Scientist: The target is a FadR/GntR family transcriptional regulator from Bacillaceae.

Target sequence: MKPSFKEKKGISEKVADYIKEQIRLGVYPEGDKIPSERDMAISLDVSRNTVREAYKILEAYGYLKAEHGRGVFIASEAEQIRKMTDAFFVSGDQINDLYAVRLVLEEAVVEWAVLNGTDEQIAALDSIVNDAVAAVKADSNSADVANYDLRFHLCLAEMSKNEVANRIMHHLIDLLAKARTQSMQIPKRAEQSVQEHSVIVEAIKNRDVDGAKKAMRHHIESIDKSVREKKKT

Starting minibinder: MRFTEEQQEAFAVSAALTALMIKNSKSKKSRINTAKSFLNYVQFLLDLDDDDDDDEKQREFREYMEYLRDELKKFLRENGYYDFD

Modelled complex:
Amino acid sequence: MKPSFKEKKGISEKVADYIKEQIRLGVYPEGDKIPSERDMAISLDVSRNTVREAYKILEAYGYLKAEHGRGVFIASEAEQIRKMTDAFFVSGDQINDLYAVRLVLEEAVVEWAVLNGTDEQIAALDSIVNDAVAAVKADSNSADVANYDLRFHLCLAEMSKNEVANRIMHHLIDLLAKARTQSMQIPKRAEQSVQEHSVIVEAIKNRDVDGAKKAMRHHIESIDKSVREKKKT
Amino acid sequence: MRFTEEQQEAFAVSAALTALMIKNSKSKKSRINTAKSFLNYVQFLLDLDDDDDDDEKQREFREYMEYLRDELKKFLRENGYYDFD
Repeated sequence: MKPSFKEKKGISEKVADYIKEQIRLGVYPEGDKIPSERDMAISLDVSRNTVREAYKILEAYGYLKAEHGRGVFIASEAEQIRKMTDAFFVSGDQINDLYAVRLVLEEAVVEWAVLNGTDEQIAALDSIVNDAVAAVKADSNSADVANYDLRFHLCLAEMSKNEVANRIMHHLIDLLAKARTQSMQIPKRAEQSVQEHSVIVEAIKNRDVDGAKKAMRHHIESIDKSVREKKKT
Repeated sequence: MRFTEEQQEAFAVSAALTALMIKNSKSKKSRINTAKSFLNYVQFLLDLDDDDDDDEKQREFREYMEYLRDELKKFLRENGYYDFD
């Protein structure tokens, strides 16, 4: 027998499902304060601990948000979607698959950037890398260097002239924003990334498709290795 | 809930990214876990969308989400996983 997502639910999960349905039906409107755990427990004839656990479930899925000193409120639909999207994509198991996708997508993106990028776009890309070099030499903070990394990859996506790839790259980059900032805190990672970007840009300037793809693969694999080695410590 | 065009586009991109993750994963377990997680996400959005509005764009978006839910369930069944609905 294989359990279903809803089979073998505890009472707290059933209460959470009930409250979720009441939110969906508009009984608890967006922005309203949800009843206290005590009042809800009385209303549903369950223990306070059961309601507390149900509220934790609802908060984890983004239906509720706690505002310190103000209580617990029904989250906006936008907040719910963002919370659930973040929970799906940035879990530990999914991050490895995101790096695998990053490798495949960015190899294609850099190839198309070599083929389709204008001389003006190549110059802009080169300027991003030169500024990143200067920032690393000036011992700039990791957030500033991560911003140059972000701009580099988004510039390549635009140069590819593939609208679908560009949209996917923007989404992927947003999902990896925290990981990007954290990776730049790894000793020498920022210096390595800037050097790796320089190699990619030189291949693009030379319109060298195979060189650009190889350089990009090395870059992504290098980041992945650095991140995996950090987690072991 | 009415999903804005921006939200609908973000969902479509998320679906494309998920398909790429499954296609390029080296592990059957990882592909199953990714499909399960995205199925949960699609069902979460469908639960938010209990709107019986006449708006054609909203109905088309709901149908798209339902299609992906059904395809994810089919994929999971083909891989021996039945723990859903």

Colleague: Every structure and outcome here is predicted, not measured.

Scientist: How does Y41I/R59K/M65L fare?

Colleague: It scores about level with the start, which remains the running best. On binder helix 2, Tyr41 lies against target Met84 and hydrogen-bonds to Thr85. Isoleucine gives up that bond but packs against both residues and target Phe88, perhaps an even trade. The other mutations sit on helix 3, without lasting target contact.

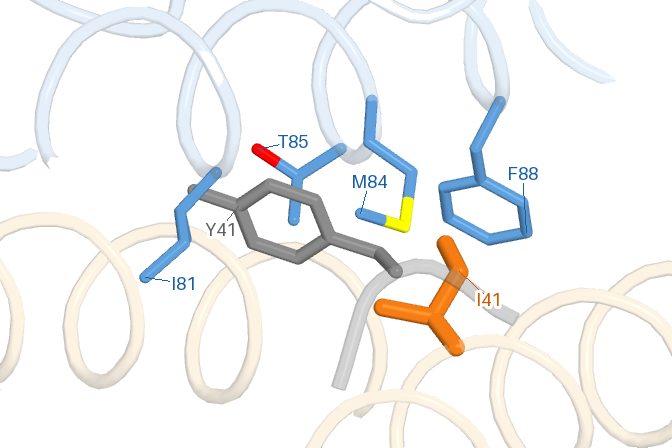
Y41I near target Met84, Thr85 and Phe88, with the old side chain gray, the new one orange and target residues blue. These views use one predicted model apiece and draw its polar contacts as dashes; the text counts only contacts that most of the models share.

Scientist: And R2K/S37G/Y41I?

Colleague: This mutant also scores about the same. Glycine at 37, on helix 2, loses most of serine's contact with target Phe88, while Ile41 meets target Met84 and Thr85 without a hydrogen bond. Binder loop position 2 has no regular partner either way.

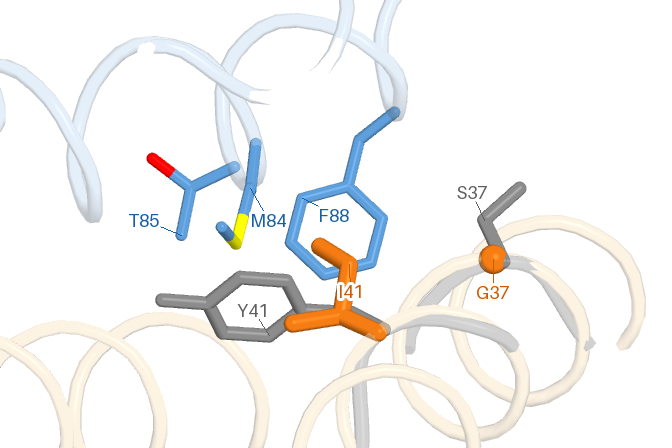
Y41I and S37G near target Met84, Thr85 and Phe88, with the old binder overlaid on the new pose.

Scientist: What does Q7R do?

Colleague: It scores on a par with the start. Gln7, on helix 1, only grazes target Ile81. Arginine packs there, forms a salt bridge with target Glu77 and hydrogen-bonds to Gln80 as the binder shifts. The contacts don't explain why this brings no gain.

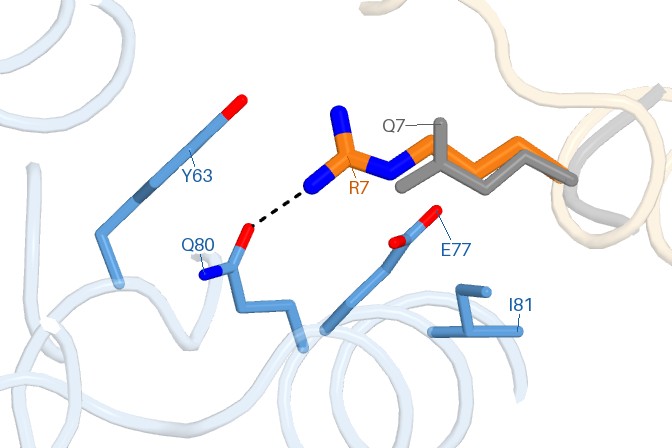
Q7R near target Glu77, Gln80 and Ile81, with the old binder overlaid on the new pose.

Scientist: What about Y41F?

Colleague: It scores roughly even, so the start stays. Lacking the hydroxyl, the ring loses its bond to target Thr85, keeps Met84 and reaches Ala87 in a shifted pose. That hydrogen bond seems dispensable in this background.

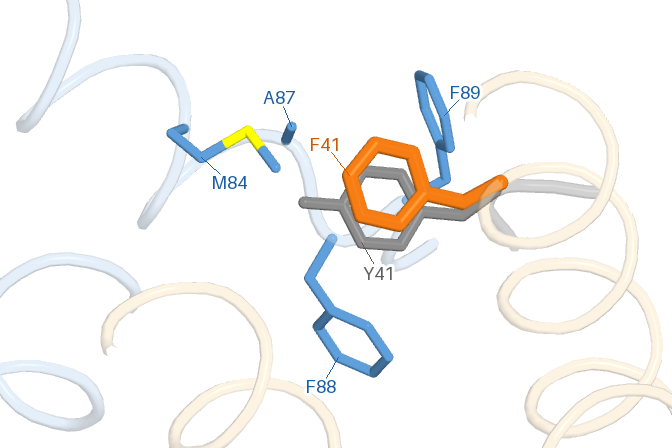
Y41F near target Met84 and Ala87, with the old binder overlaid on the new pose.

Scientist: How about A10F/T34I/S37G?

Colleague: That scores far above the start and becomes the running best. On helix 1, Ala10 hardly reaches target His171, whereas phenylalanine packs against it and Thr85. On helix 2, Thr34's hydrogen bond to target Gln94 gives way to isoleucine packing against target Phe88 and Asp97. Gly37 only skims that phenylalanine. The pose moves, bringing binder Leu48 onto target Ile81 and breaking binder Ser25's bond to target Asp97. Burying more nonpolar surface plausibly helps, but no single mutation can take the credit.

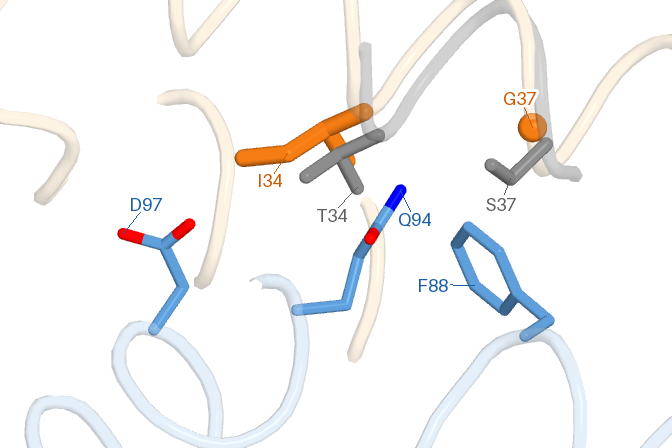
T34I and S37G near target Phe88, Gln94 and Asp97.

Scientist: What happens with F44M?

Colleague: It scores far below the running best. Phe44, on helix 2, spans target Gln80, Ile81 and Met84, while methionine keeps only Met84. Binder Ile34 also loses target Phe88. A flexible chain apparently cannot cover this patch as a broad ring does.

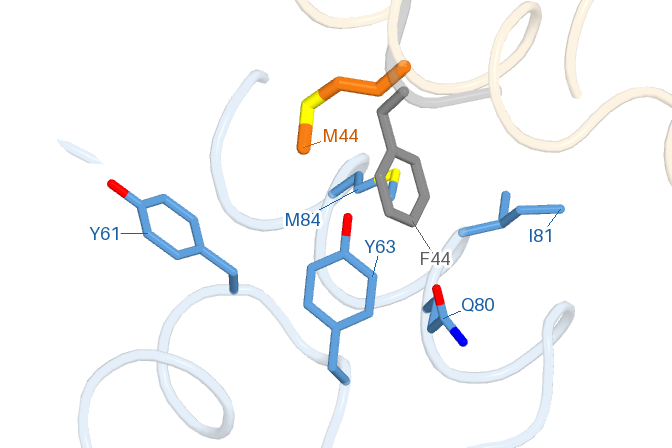
F44M near target Gln80, Ile81 and Met84.

Scientist: And N24Y?

Colleague: This one scores above the running best and is carried forward. Asn24, on helix 1, just brushes target Val101 and Val104. Tyrosine settles against Val104, although binder Phe3 loosens from target Ile81. The larger ring probably suits valine's nonpolar surface better than a short amide.

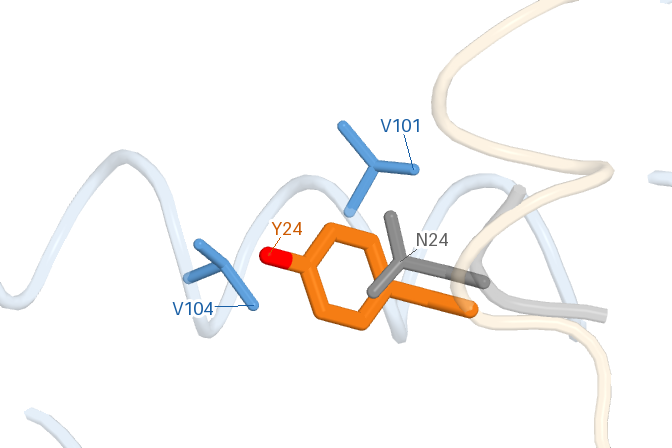
N24Y near target Val101 and Val104.

Scientist: Where does T18A/S25A/K74E land?

Colleague: It scores above the running best, and all three mutations are kept. Ala18, on helix 1, rests against target Phe88 as threonine did. Loop position 25 still only grazes target Asp97, and position 74 on helix 3 has no lasting contact. Binder Met21 gains target Phe88 and loses Gln94. A smaller residue 18 may make room for that rearrangement, but the contacts leave the cause open.

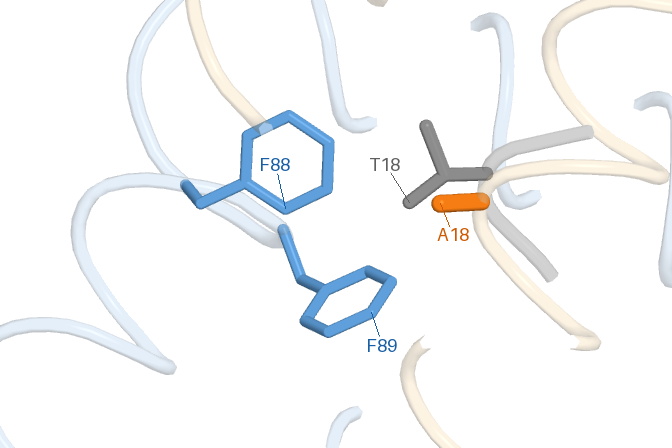
T18A near target Phe88 and Phe89.

Scientist: What about E5A/F10Y/R59K?

Colleague: The mutant scores below the running best. Tyr10 keeps phenylalanine's packing against target Thr85 and His171 and adds a hydrogen bond to Asp174. Binder positions 5 and 59, on helices 1 and 3, have no stable partner before or after. Stripping water from the hydroxyl might cost more than the bond returns, though F10Y isn't tested alone.

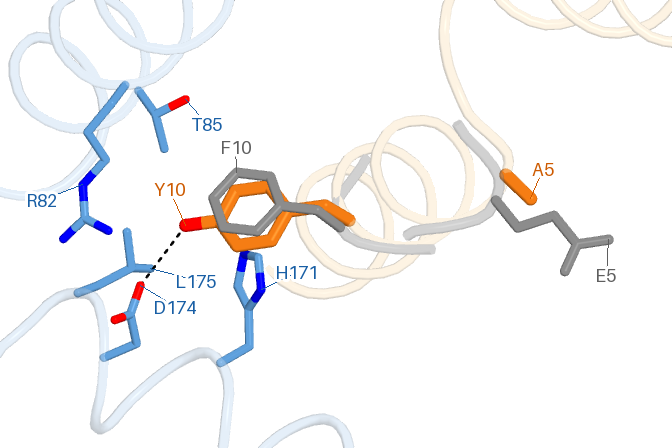
F10Y and E5A, with target Thr85, His171 and Asp174.

Scientist: How does Q7D do?

Colleague: It scores below the running best. Gln7 lightly touches target Ala78 and Ile81, and the shorter aspartate loses even that. Aspartate is also a poor helix former and might be repelled by target Glu77, which arginine reached from this position.

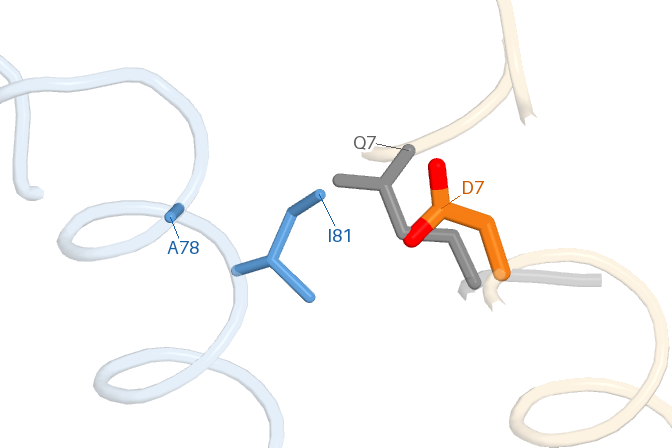
Q7D, with target Ala78 and Ile81.

Scientist: And M21L/Y41R/L48I?

Colleague: That scores far below the running best. On helix 1, Leu21 keeps methionine's contacts with target Phe89, Asp97, Leu98 and Val101 but misses Phe88. Arg41 loses target Thr85 and lies against Tyr61, Met84 and Phe88, while Ile48, on helix 2, lets go of target Ile81. The pose shifts, and binder Ser14 loses its hydrogen bond to target His171. A charge amid nonpolar residues and poorer packing could both contribute.

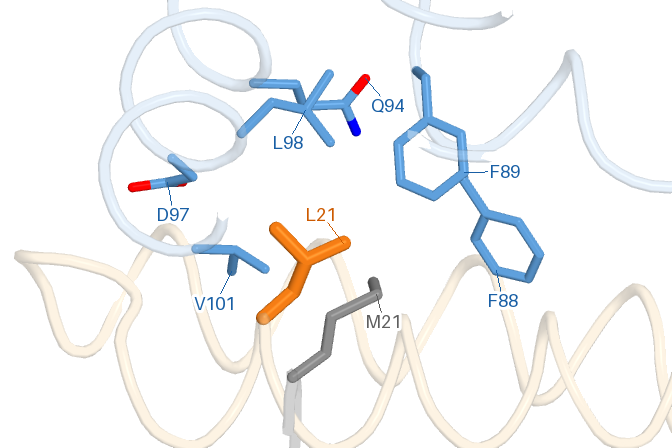
M21L near target Phe88, Phe89, Asp97, Leu98 and Val101.

Scientist: What comes of Y41I/Y64F/F75V?

Colleague: It scores below the running best. Ile41 touches target Thr85 and Phe88 but loses Met84 and the hydrogen bond. Binder Leu17 trades target Ile168 and His171 for Leu98. Positions 64 and 75, on helix 3, don't engage the target either way. Since earlier mutants containing Y41I held level, the cause may be the newer background or an effect of helix 3 on the binder's fold.

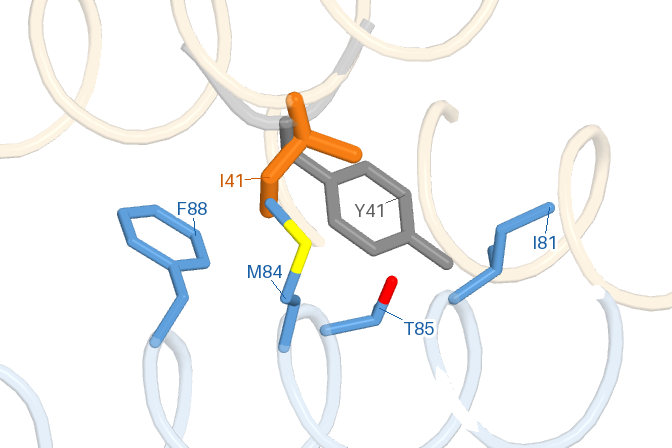
Y41I near target Met84, Thr85 and Phe88.

Scientist: How about F3L/L20V/F44R?

Colleague: This scores far below the running best, and its placement is too uncertain to read new contacts. Beforehand, loop residue Phe3 grazes target Ile81, Leu20 on helix 1 meets target Val101, and Phe44 covers target Gln80, Ile81 and Met84. Harm from losing the ring at 44 would agree with F44M, but the two smaller side chains may matter too.

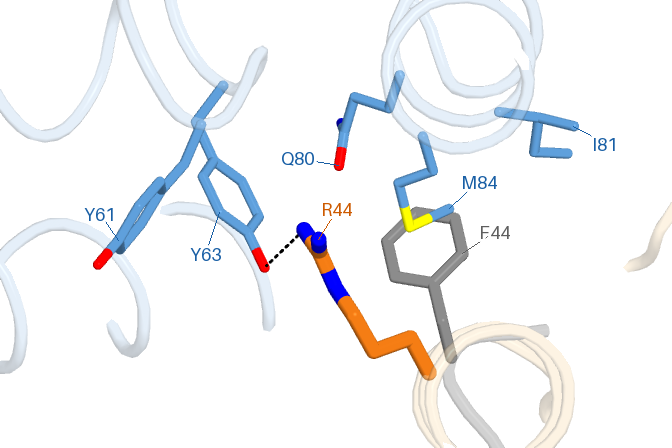
F44R, with target Gln80, Ile81 and Met84.

Scientist: What does E9D/Y41V/F44Y give?

Colleague: It scores far below the running best. Asp9, on helix 1, preserves glutamate's salt bridge to target Arg167. Tyr44 still covers target Ile81 and Met84, now hydrogen-bonding to Gln80. Val41 scarcely reaches target Met84 and Thr85, which tyrosine held, and binder Leu17 loses target Ile168 and His171. Thinner packing is a plausible cause, though the mutations can't be separated.

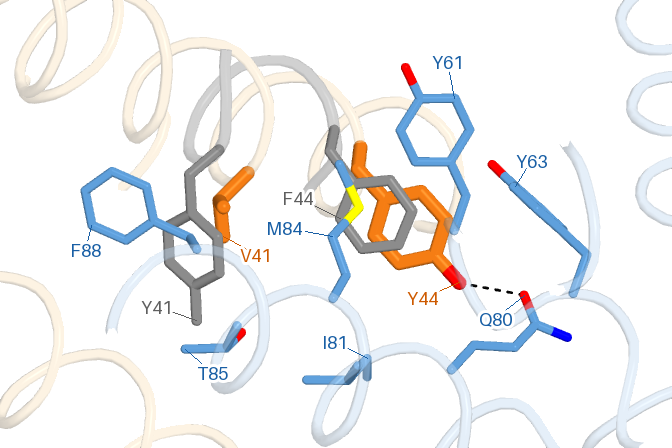
F44Y and Y41V near target Gln80, Ile81, Met84 and Thr85.

Scientist: And L17H/M21I/F44Y?

Colleague: The mutant scores far below the running best, with no reliable binding arrangement predicted. In the running best, Leu17 on helix 1 nestles among target Phe89, Ile168, His171 and Leu172, a largely nonpolar pocket that polar histidine may suit poorly. Branched isoleucine may lack Met21's reach, and Tyr44 adds a hydroxyl. Any of them could contribute.

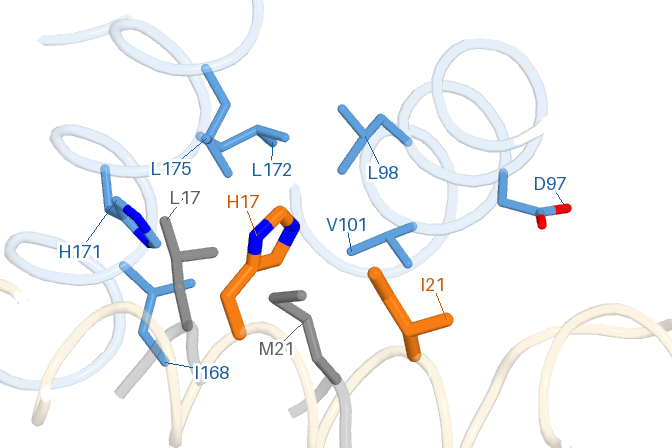
L17H and M21I, with target Leu98, Val101, Ile168, His171 and Leu172.

Scientist: Which design is best overall?

Colleague: The one carrying A10F/T18A/N24Y/S25A/T34I/S37G/K74E, which scores far above the start and has a confidently predicted interface.

Its sequence: MRFTEEQQEFFAVSAALAALMIKYAKSKKSRINIAKGFLNYVQFLLDLDDDDDDDEKQREFREYMEYLRDELKEFLRENGYYDFD

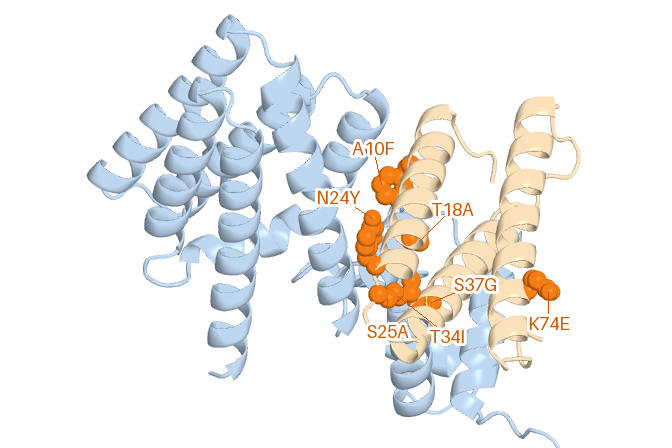
The final complex, with the target pale blue, the binder pale orange and side chains changed from the start as orange spheres.

Scientist: So what does this target want from a binder?

Colleague: The predictions favor broad nonpolar packing from two helices. On helix 1, that means Phe10 against target Thr85 and His171, Leu17 in the pocket by target Phe89 and Ile168, flexible Met21 stretching from target Phe88 to Val101, and Tyr24 on target Val104. Small Ala18 fits alongside, while Glu9 and Ser14 supply polar links to target Arg167 and His171.

On helix 2, they favor Ile34 and Phe38 against target Phe88, Tyr41 across target Met84 and Thr85, and Phe44, Leu45 and Leu48 around target Ile81. The rings at binder positions 24 and 44 have the clearest support, because single mutations isolate them.

The predictions argue against methionine at 44 and aspartate at 7. Less certainly, they disfavor polar or charged replacements at 17, 41 and 44, a short side chain at 41, and an added hydroxyl at 10 or 44. An extra hydrogen bond or salt bridge is no guarantee of better predicted binding.